Engineer: The target is an intervening sequence protein from Candidatus Roizmanbacteria.

Target sequence: MIRSFRDLEIYNVSFNLMIIIHKEVIKFPLIEKNDLISQMRRASKSIPVNIAEGWAKRVHEKEFKKHLGSALGSANEMEVHLETAKALNYLNKSMSDNLIIKYQRLGGKISNLIKRWKT

Starting nanobody, numbered sequentially along the chain: QVQLQESGGGLVQAGGSLRLSCAASGRTASIFLMGWFRQAPGTEREFVAAIYVSNGRTYYADSVKGRFTISIDKAKNTVYLQMNSLKPEDTAVYYCAAFVRRRKVGSYTYWGQGTQVTVSS

Folding the sequences together gives this model.
Amino acid sequence: MIRSFRDLEIYNVSFNLMIIIHKEVIKFPLIEKNDLISQMRRASKSIPVNIAEGWAKRVHEKEFKKHLGSALGSANEMEVHLETAKALNYLNKSMSDNLIIKYQRLGGKISNLIKRWKT
Amino acid sequence: QVQLQESGGGLVQAGGSLRLSCAASGRTASIFLMGWFRQAPGTEREFVAAIYVSNGRTYYADSVKGRFTISIDKAKNTVYLQMNSLKPEDTAVYYCAAFVRRRKVGSYTYWGQGTQVTVSS
């Protein structure tokens, strides 16, 4: 029985990924402080926030899907930022590829929820 | 709010070139990132190239680096993908994506309809 957004797998996965991202971007060069670092912190945080906001509005199908769409968009955005971080050698290939796969899988789960949600 | 129209796909021999275009219309002022992805039958979609709109920085997947060039005409809200030295493994449907800020911390992805690129050996 799901009573709270905290019971959603997509929330917990996105939250854990957000923590990993915030720890990793601290290691990036300061030239990226207001660029790639800021963008990755914002995008990774946006996913769990939009899932939680959407859950609060879930009886309104269109509103829930709108928030899930924003979460999905931010997951797609994170894939691009991680490809960028890999290309710049800010993250090693193994870590970058692992995080990219995790965000892809998260995006797939969000997309499936969007397709299946009916009220 | 944002519509994307891709063009420029087609059939080309290995070693050849194609130039894809993606014209954005609608509420384009909030686009901060544009890119190209591709998907071949039976595979997951694959990142190809991205351009960050504000500073013009570009990034590529390893599989296309040195052969493909992404560029943008901000006045026309159009992104291009110049594809040189094409290989049969580049065969896929190519999708343009635009990333838009819609909420304080969120983004939304708009996708084009896709354009087929087929590279024959």

Analyst: Every structure here, and every verdict on whether binding rises, falls or holds, is computed rather than measured.

Engineer: Would R103Y in the binder disrupt binding to the target?

Analyst: No, predicted binding looks undisturbed. Neither arginine nor tyrosine keeps a lasting contact with the target from this spot in the CDR3 loop, which probably explains the tolerance. The parent sequence keeps R103.

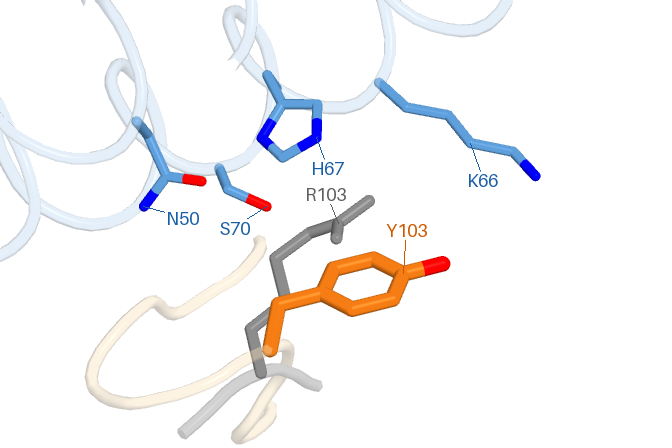
R103Y is shown with the old side chain in gray, the new one in orange, and target residues N50, K66, H67 and S70 in blue. These views use one predicted model apiece and draw its polar contacts as dashes; only those that persist from model to model count as bonds in the text.

Engineer: Can I order A50G without worrying about losing binding?

Analyst: No, binding is predicted to drop sharply. This CDR2 alanine only grazes target V80, and glycine loses even that. So small a contact hardly explains the drop, though glycine's flexibility may unsettle the strand leading into the loop. A50 stays.

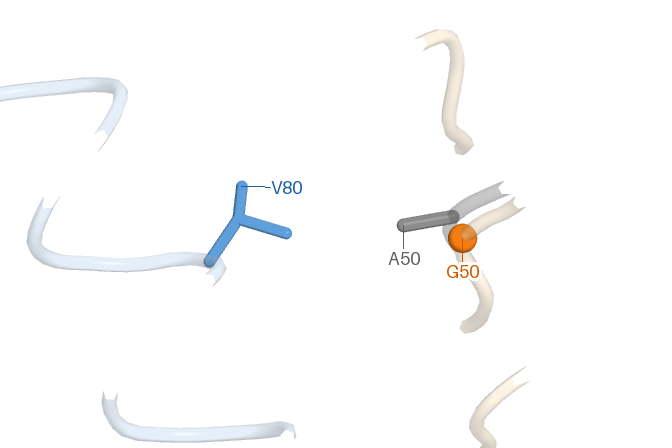
A50G is shown beside target V80.

Engineer: Is binding lost with R101D?

Analyst: Yes, modelled binding declines steeply, so R101 stays. This CDR3 arginine forms a salt bridge with target E77 while sitting near the like charge of target R42. Aspartate pairs with R42 instead, but may be repelled by E77. Elsewhere, new hydrogen bonds appear, while binder Y52 loses its packing against target T84 and binder G106 its backbone bond to target S46.

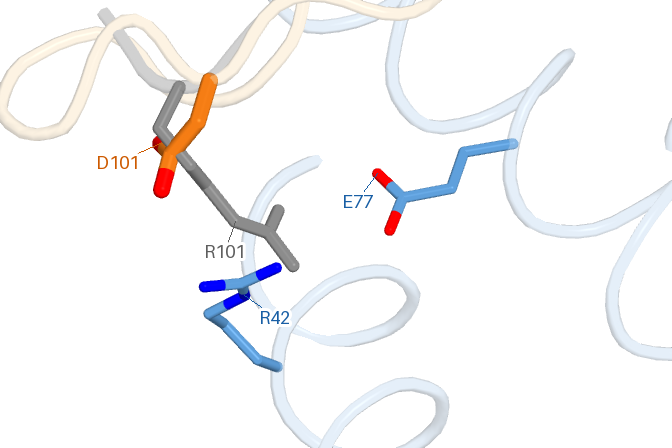
R101D is shown with target R42 and E77.

Engineer: Does S107Y reduce how well the binder holds onto the target?

Analyst: Yes, the predicted hold is greatly reduced. This CDR3 serine hydrogen bonds to the target's E77 and G73 backbone, and its own backbone bonds to target S74. The tyrosine variant cannot be placed reliably, which suggests the ring is too large for the site. It is set aside.

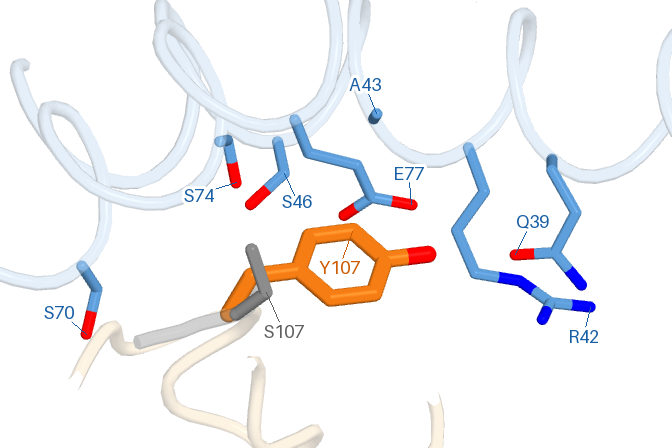
S107Y is shown with target residues including R42, S46, S70, S74 and E77.

Engineer: Would S107T disrupt binding?

Analyst: No, it enhances predicted binding. Threonine keeps the hydrogen bonds to target E77 and S74, rests against G73 and E77, and adds a backbone bond to S70. Binder Y108 and T109 also gain bonds to the target backbone. The extra methyl plausibly fills a small space while the hydroxyl keeps working. S107T enters the parent sequence.

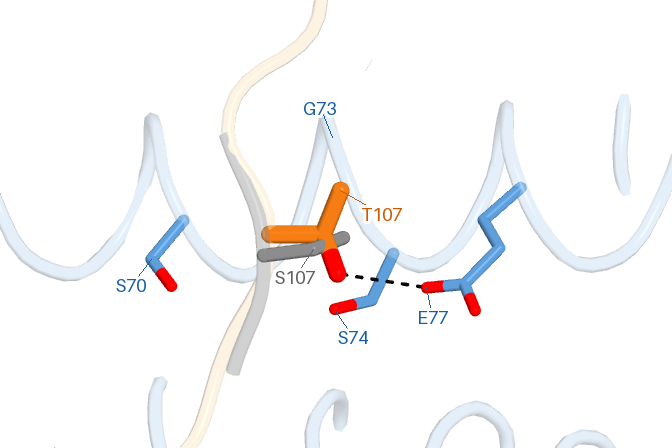
S107T is shown with target S70, G73, S74 and E77.

Engineer: Can I order F99W without risking binding?

Analyst: No, a large drop is expected. Both rings lie against target N76, E77 and V80 from CDR3, so the local contacts do not explain it. Binder Y52 does lose its packing against target T84, hinting that the larger indole shifts how the nanobody sits. F99 stays.

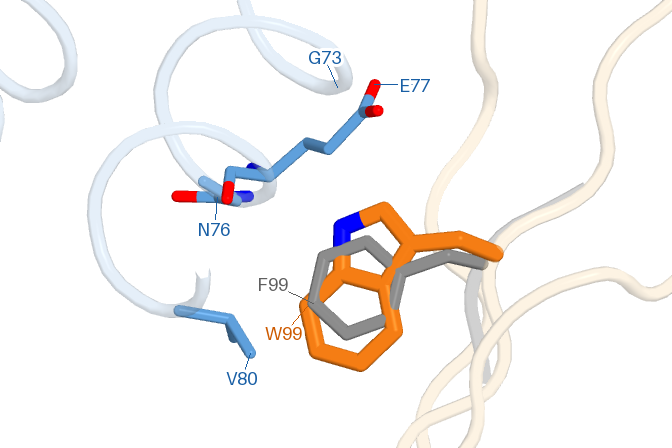
F99W is shown with target G73, N76, E77 and V80.

Engineer: Is binding lost with T109S?

Analyst: No, the prediction is a gain. In the parent sequence, this CDR3 threonine hydrogen bonds to the backbone of target G73. Serine instead bonds to target N76 and nestles against it. Binder W111 also meets N76, and binder V105 trades packing against target S46 for backbone bonds to N50 and S70. Removing the methyl may let the loop settle better. T109S is carried forward.

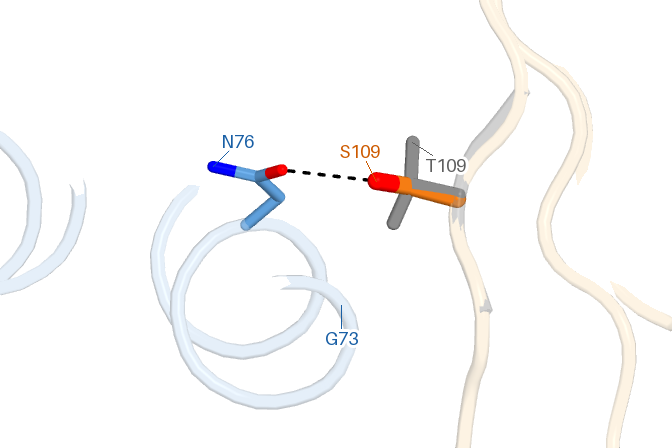
T109S is shown with target G73 and N76.

Engineer: Does T107K weaken the binder's hold?

Analyst: Yes, the computed hold is far weaker, and no dependable bound arrangement emerges. Threonine fits against target G73 and E77 and hydrogen bonds to the latter. Lysine could in principle pair with that glutamate, but like tyrosine it is probably too large here. T107 stays.

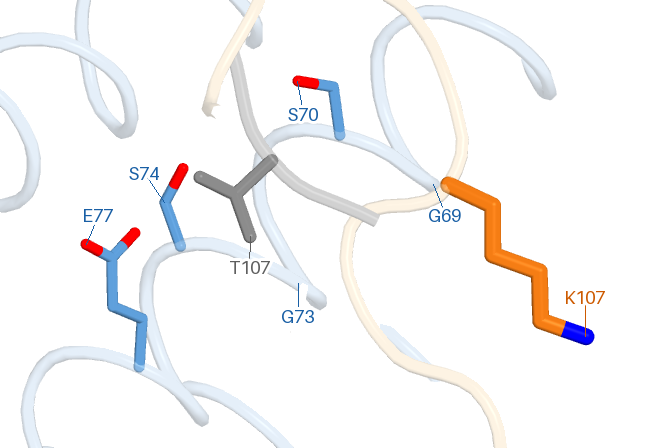
The T107K variant is laid onto the parent's pose, with target G69, S70, G73, S74 and E77.

Engineer: Would V105E disrupt binding to the target?

Analyst: No, modelled binding is about the same. Both residues bond to target N50 and S70 through the CDR3 backbone. Glutamate adds packing and a salt bridge with target K66, but the cost of drawing those charges out of water may cancel the benefit. The parent sequence keeps V105.

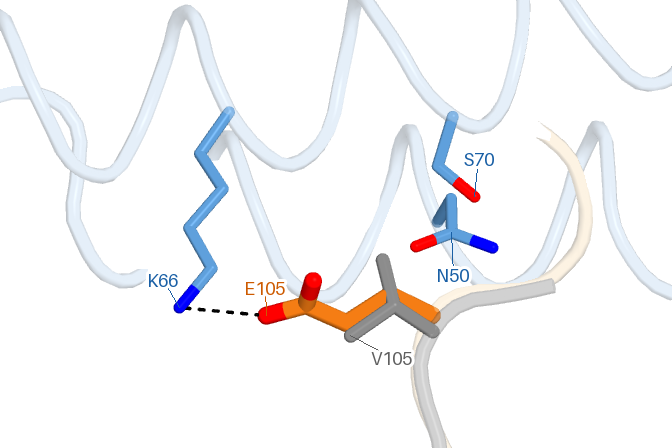
V105E is shown with target N50, K66 and S70.

Engineer: Can I order G106R without worrying about losing binding?

Analyst: Yes, binding is expected to hold steady. This CDR3 glycine only brushes target S46 and S70. Arginine reaches target E53 with a salt bridge, hydrogen bonds to H67 and leans on S70. However, it approaches the positive target K66, and binder V105 loses its backbone bonds, so gains and losses may balance. G106 stays.

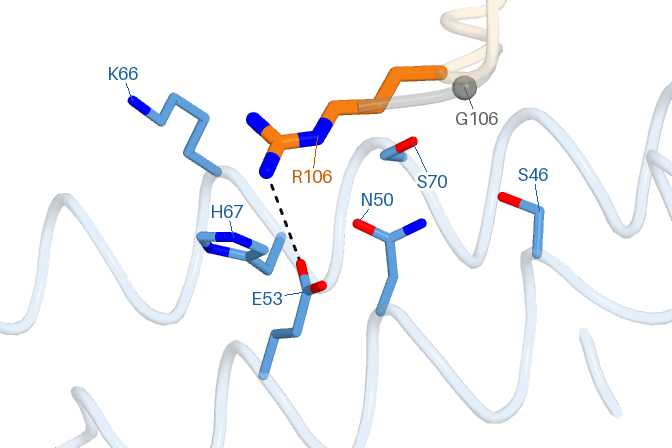
G106R is shown with target residues including E53, K66, H67 and S70.

Engineer: Is binding lost with Y52F?

Analyst: Yes, predicted binding declines severely. This CDR2 tyrosine both presses against and hydrogen bonds to target H81 and T84. Phenylalanine lacks only the hydroxyl, yet the variant has no reliable placement on the target. That points to the hydroxyl as a polar anchor, and Y52 is retained.

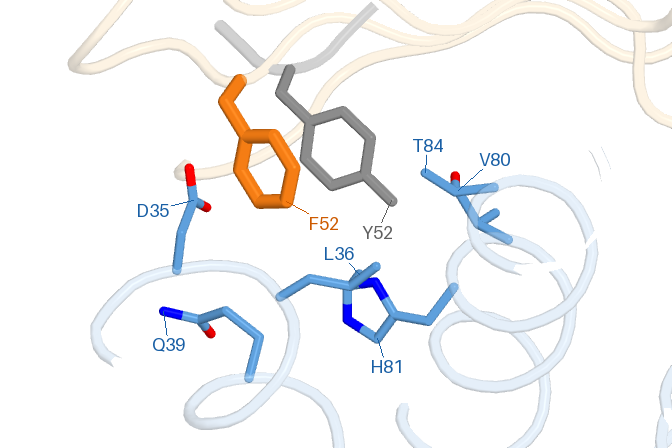
Y52F is shown with target residues including Q39, V80, H81 and T84.

Engineer: Does Y59V reduce how well the binder holds on?

Analyst: No, the modelled hold becomes firmer. This CDR2 tyrosine lies across target T84, A87 and L88, whereas valine sits against E83 and T84. Binder F47, in the framework, also gains packing against target V80. A compact, branched side chain may let this face of the nanobody fit the helix more closely. Y59V joins the parent sequence.

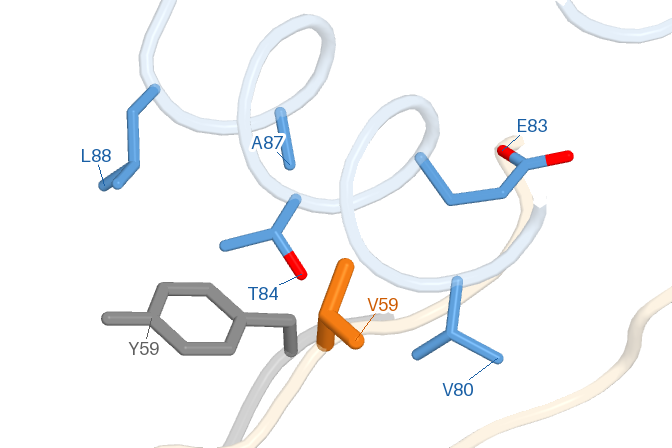
Y59V is shown with target V80, E83, T84, A87 and L88.

Engineer: Would R101Q disrupt binding?

Analyst: No, binding looks undisturbed in the prediction. Glutamine gives up the salt bridge with target E77, but replaces the charge conflict at target R42 with a hydrogen bond and packing. Binder T107 also bonds to R42. Since the bridge appears dispensable, aspartate's trouble more likely comes from its negative charge or shorter reach. R101 stays.

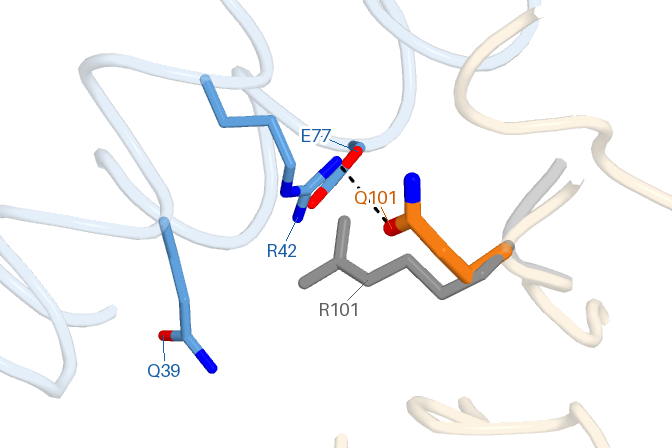
R101Q is shown with target Q39, R42 and E77.

Engineer: Can I order Y52R and expect to keep binding?

Analyst: No, binding is predicted to drop. Arginine exchanges tyrosine's contacts with target H81 and T84 for a salt bridge with target D35, and binder N55 loses its hydrogen bond to that aspartate. The new bridge may explain why this costs less than phenylalanine does, but it seems an incomplete replacement. Y52 stays.

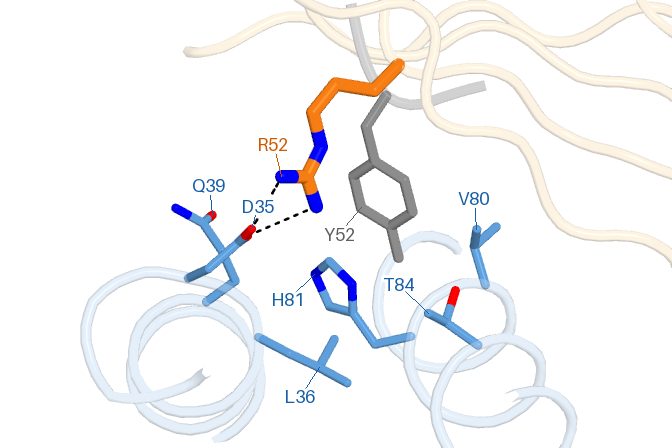
Y52R is shown with target residues including D35, Q39, H81 and T84.

Engineer: Is binding lost with R102T?

Analyst: No, computed binding is preserved. This CDR3 arginine has no persistent partner on the target, and threonine only skims target S70. Nearby loop contacts shift, but the side chain itself seems to contribute little. The parent sequence is unchanged.

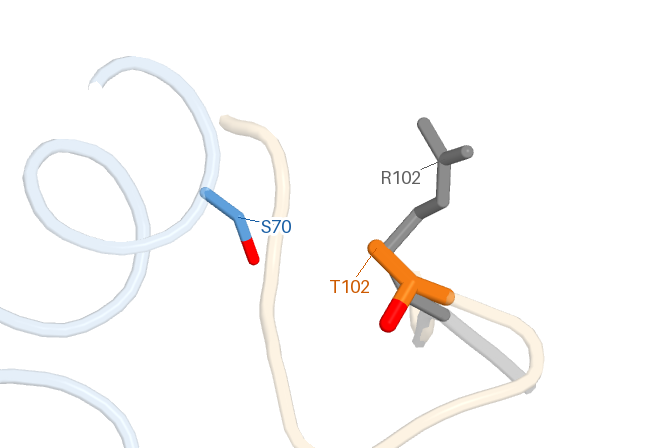
R102T is shown near target S70.

Engineer: Does F99N loosen the binder's hold on the target?

Analyst: Yes, the predicted hold is reduced. Phenylalanine covers target N76, E77 and V80, while asparagine scarcely reaches G73, N76 and E77. Binder T107, Y108 and W111 lose packing too. Taken with the tryptophan variant, this suggests a site suited to a nonpolar ring of phenylalanine's size. F99 is kept.

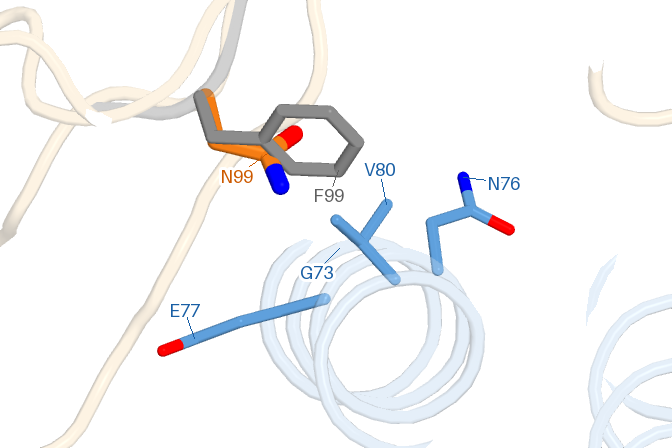
F99N is shown with target G73, N76, E77 and V80.

Engineer: Would R57F disrupt binding to the target?

Analyst: Yes, modelled binding is badly disrupted. This CDR2 arginine forms salt bridges with target E32 and D35. Phenylalanine rests on target T84 and L88 instead, and binder N55 loses its bond to D35. The new hydrophobic contact apparently cannot make up for abandoning the acidic patch. R57 stays.

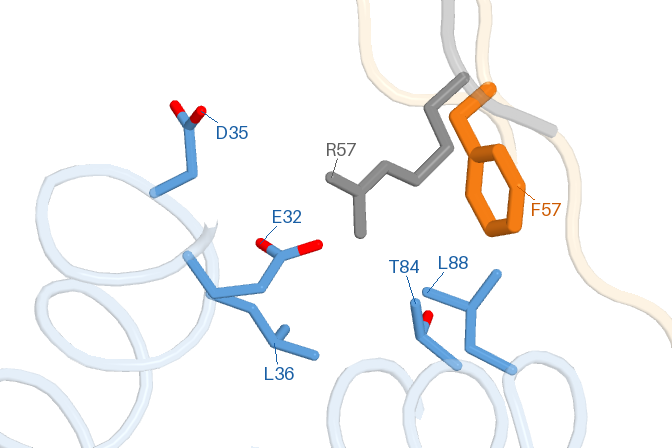
R57F is shown with target E32, D35, L36, T84 and L88.

Engineer: Can I order V105S without worrying about losing binding?

Analyst: Yes, predicted binding holds steady. In the current parent sequence, valine makes only glancing contact with target S46, N50 and S70. Serine sits against target R42 and bonds to S46 through its backbone. With glutamate also tolerated, side chain identity seems to matter little here. The substitution is not carried forward.

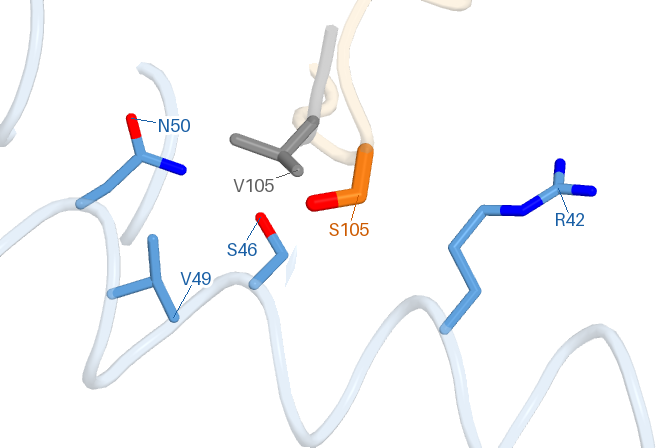
V105S is shown with target R42, S46, V49 and N50.

Engineer: Which design comes out best overall?

Analyst: The one carrying S107T+T109S+Y59V. It is predicted to bind far better than the starting nanobody, with a confidently modelled interface.

Final sequence: QVQLQESGGGLVQAGGSLRLSCAASGRTASIFLMGWFRQAPGTEREFVAAIYVSNGRTVYADSVKGRFTISIDKAKNTVYLQMNSLKPEDTAVYYCAAFVRRRKVGTYSYWGQGTQVTVSS

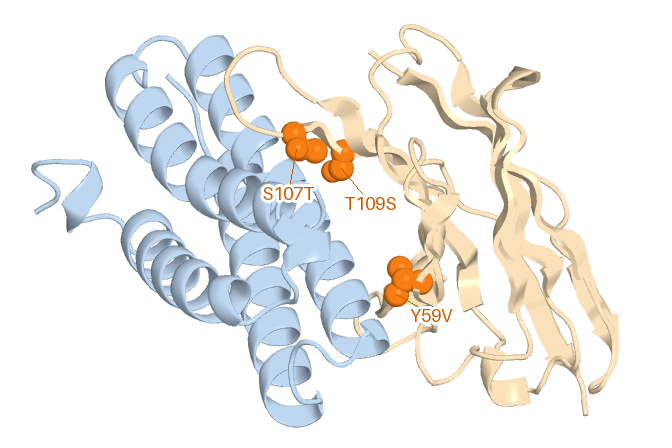
The final complex is shown with the target in pale blue, the binder in pale orange, and the side chains changed by Y59V, S107T and T109S as orange spheres.

Engineer: What does this target want from a binder?

Analyst: The predictions favor a close fit along the target helix carrying G73, N76, E77, V80 and T84. Binder L33, F37, F47 and F99 gather around target V80, with phenylalanine preferred at 99 over tryptophan or asparagine. In CDR2, they favor tyrosine at 52 for target H81 and T84, arginine at 57 for target E32 and D35, and alanine over glycine at 50.

The predicted gains come from compact binder side chains: threonine at 107 against target G73 and E77, serine at 109 bonding to target N76, and valine at 59 against target E83 and T84. Binder position 101 accepts arginine or glutamine, while 102, 103, 105 and 106 tolerate the substitutions tried without benefit, even when a salt bridge is added. The predictions argue against long or bulky residues at 107, aspartate at 101, and giving up the hydroxyl at 52 or the positive charge at 57.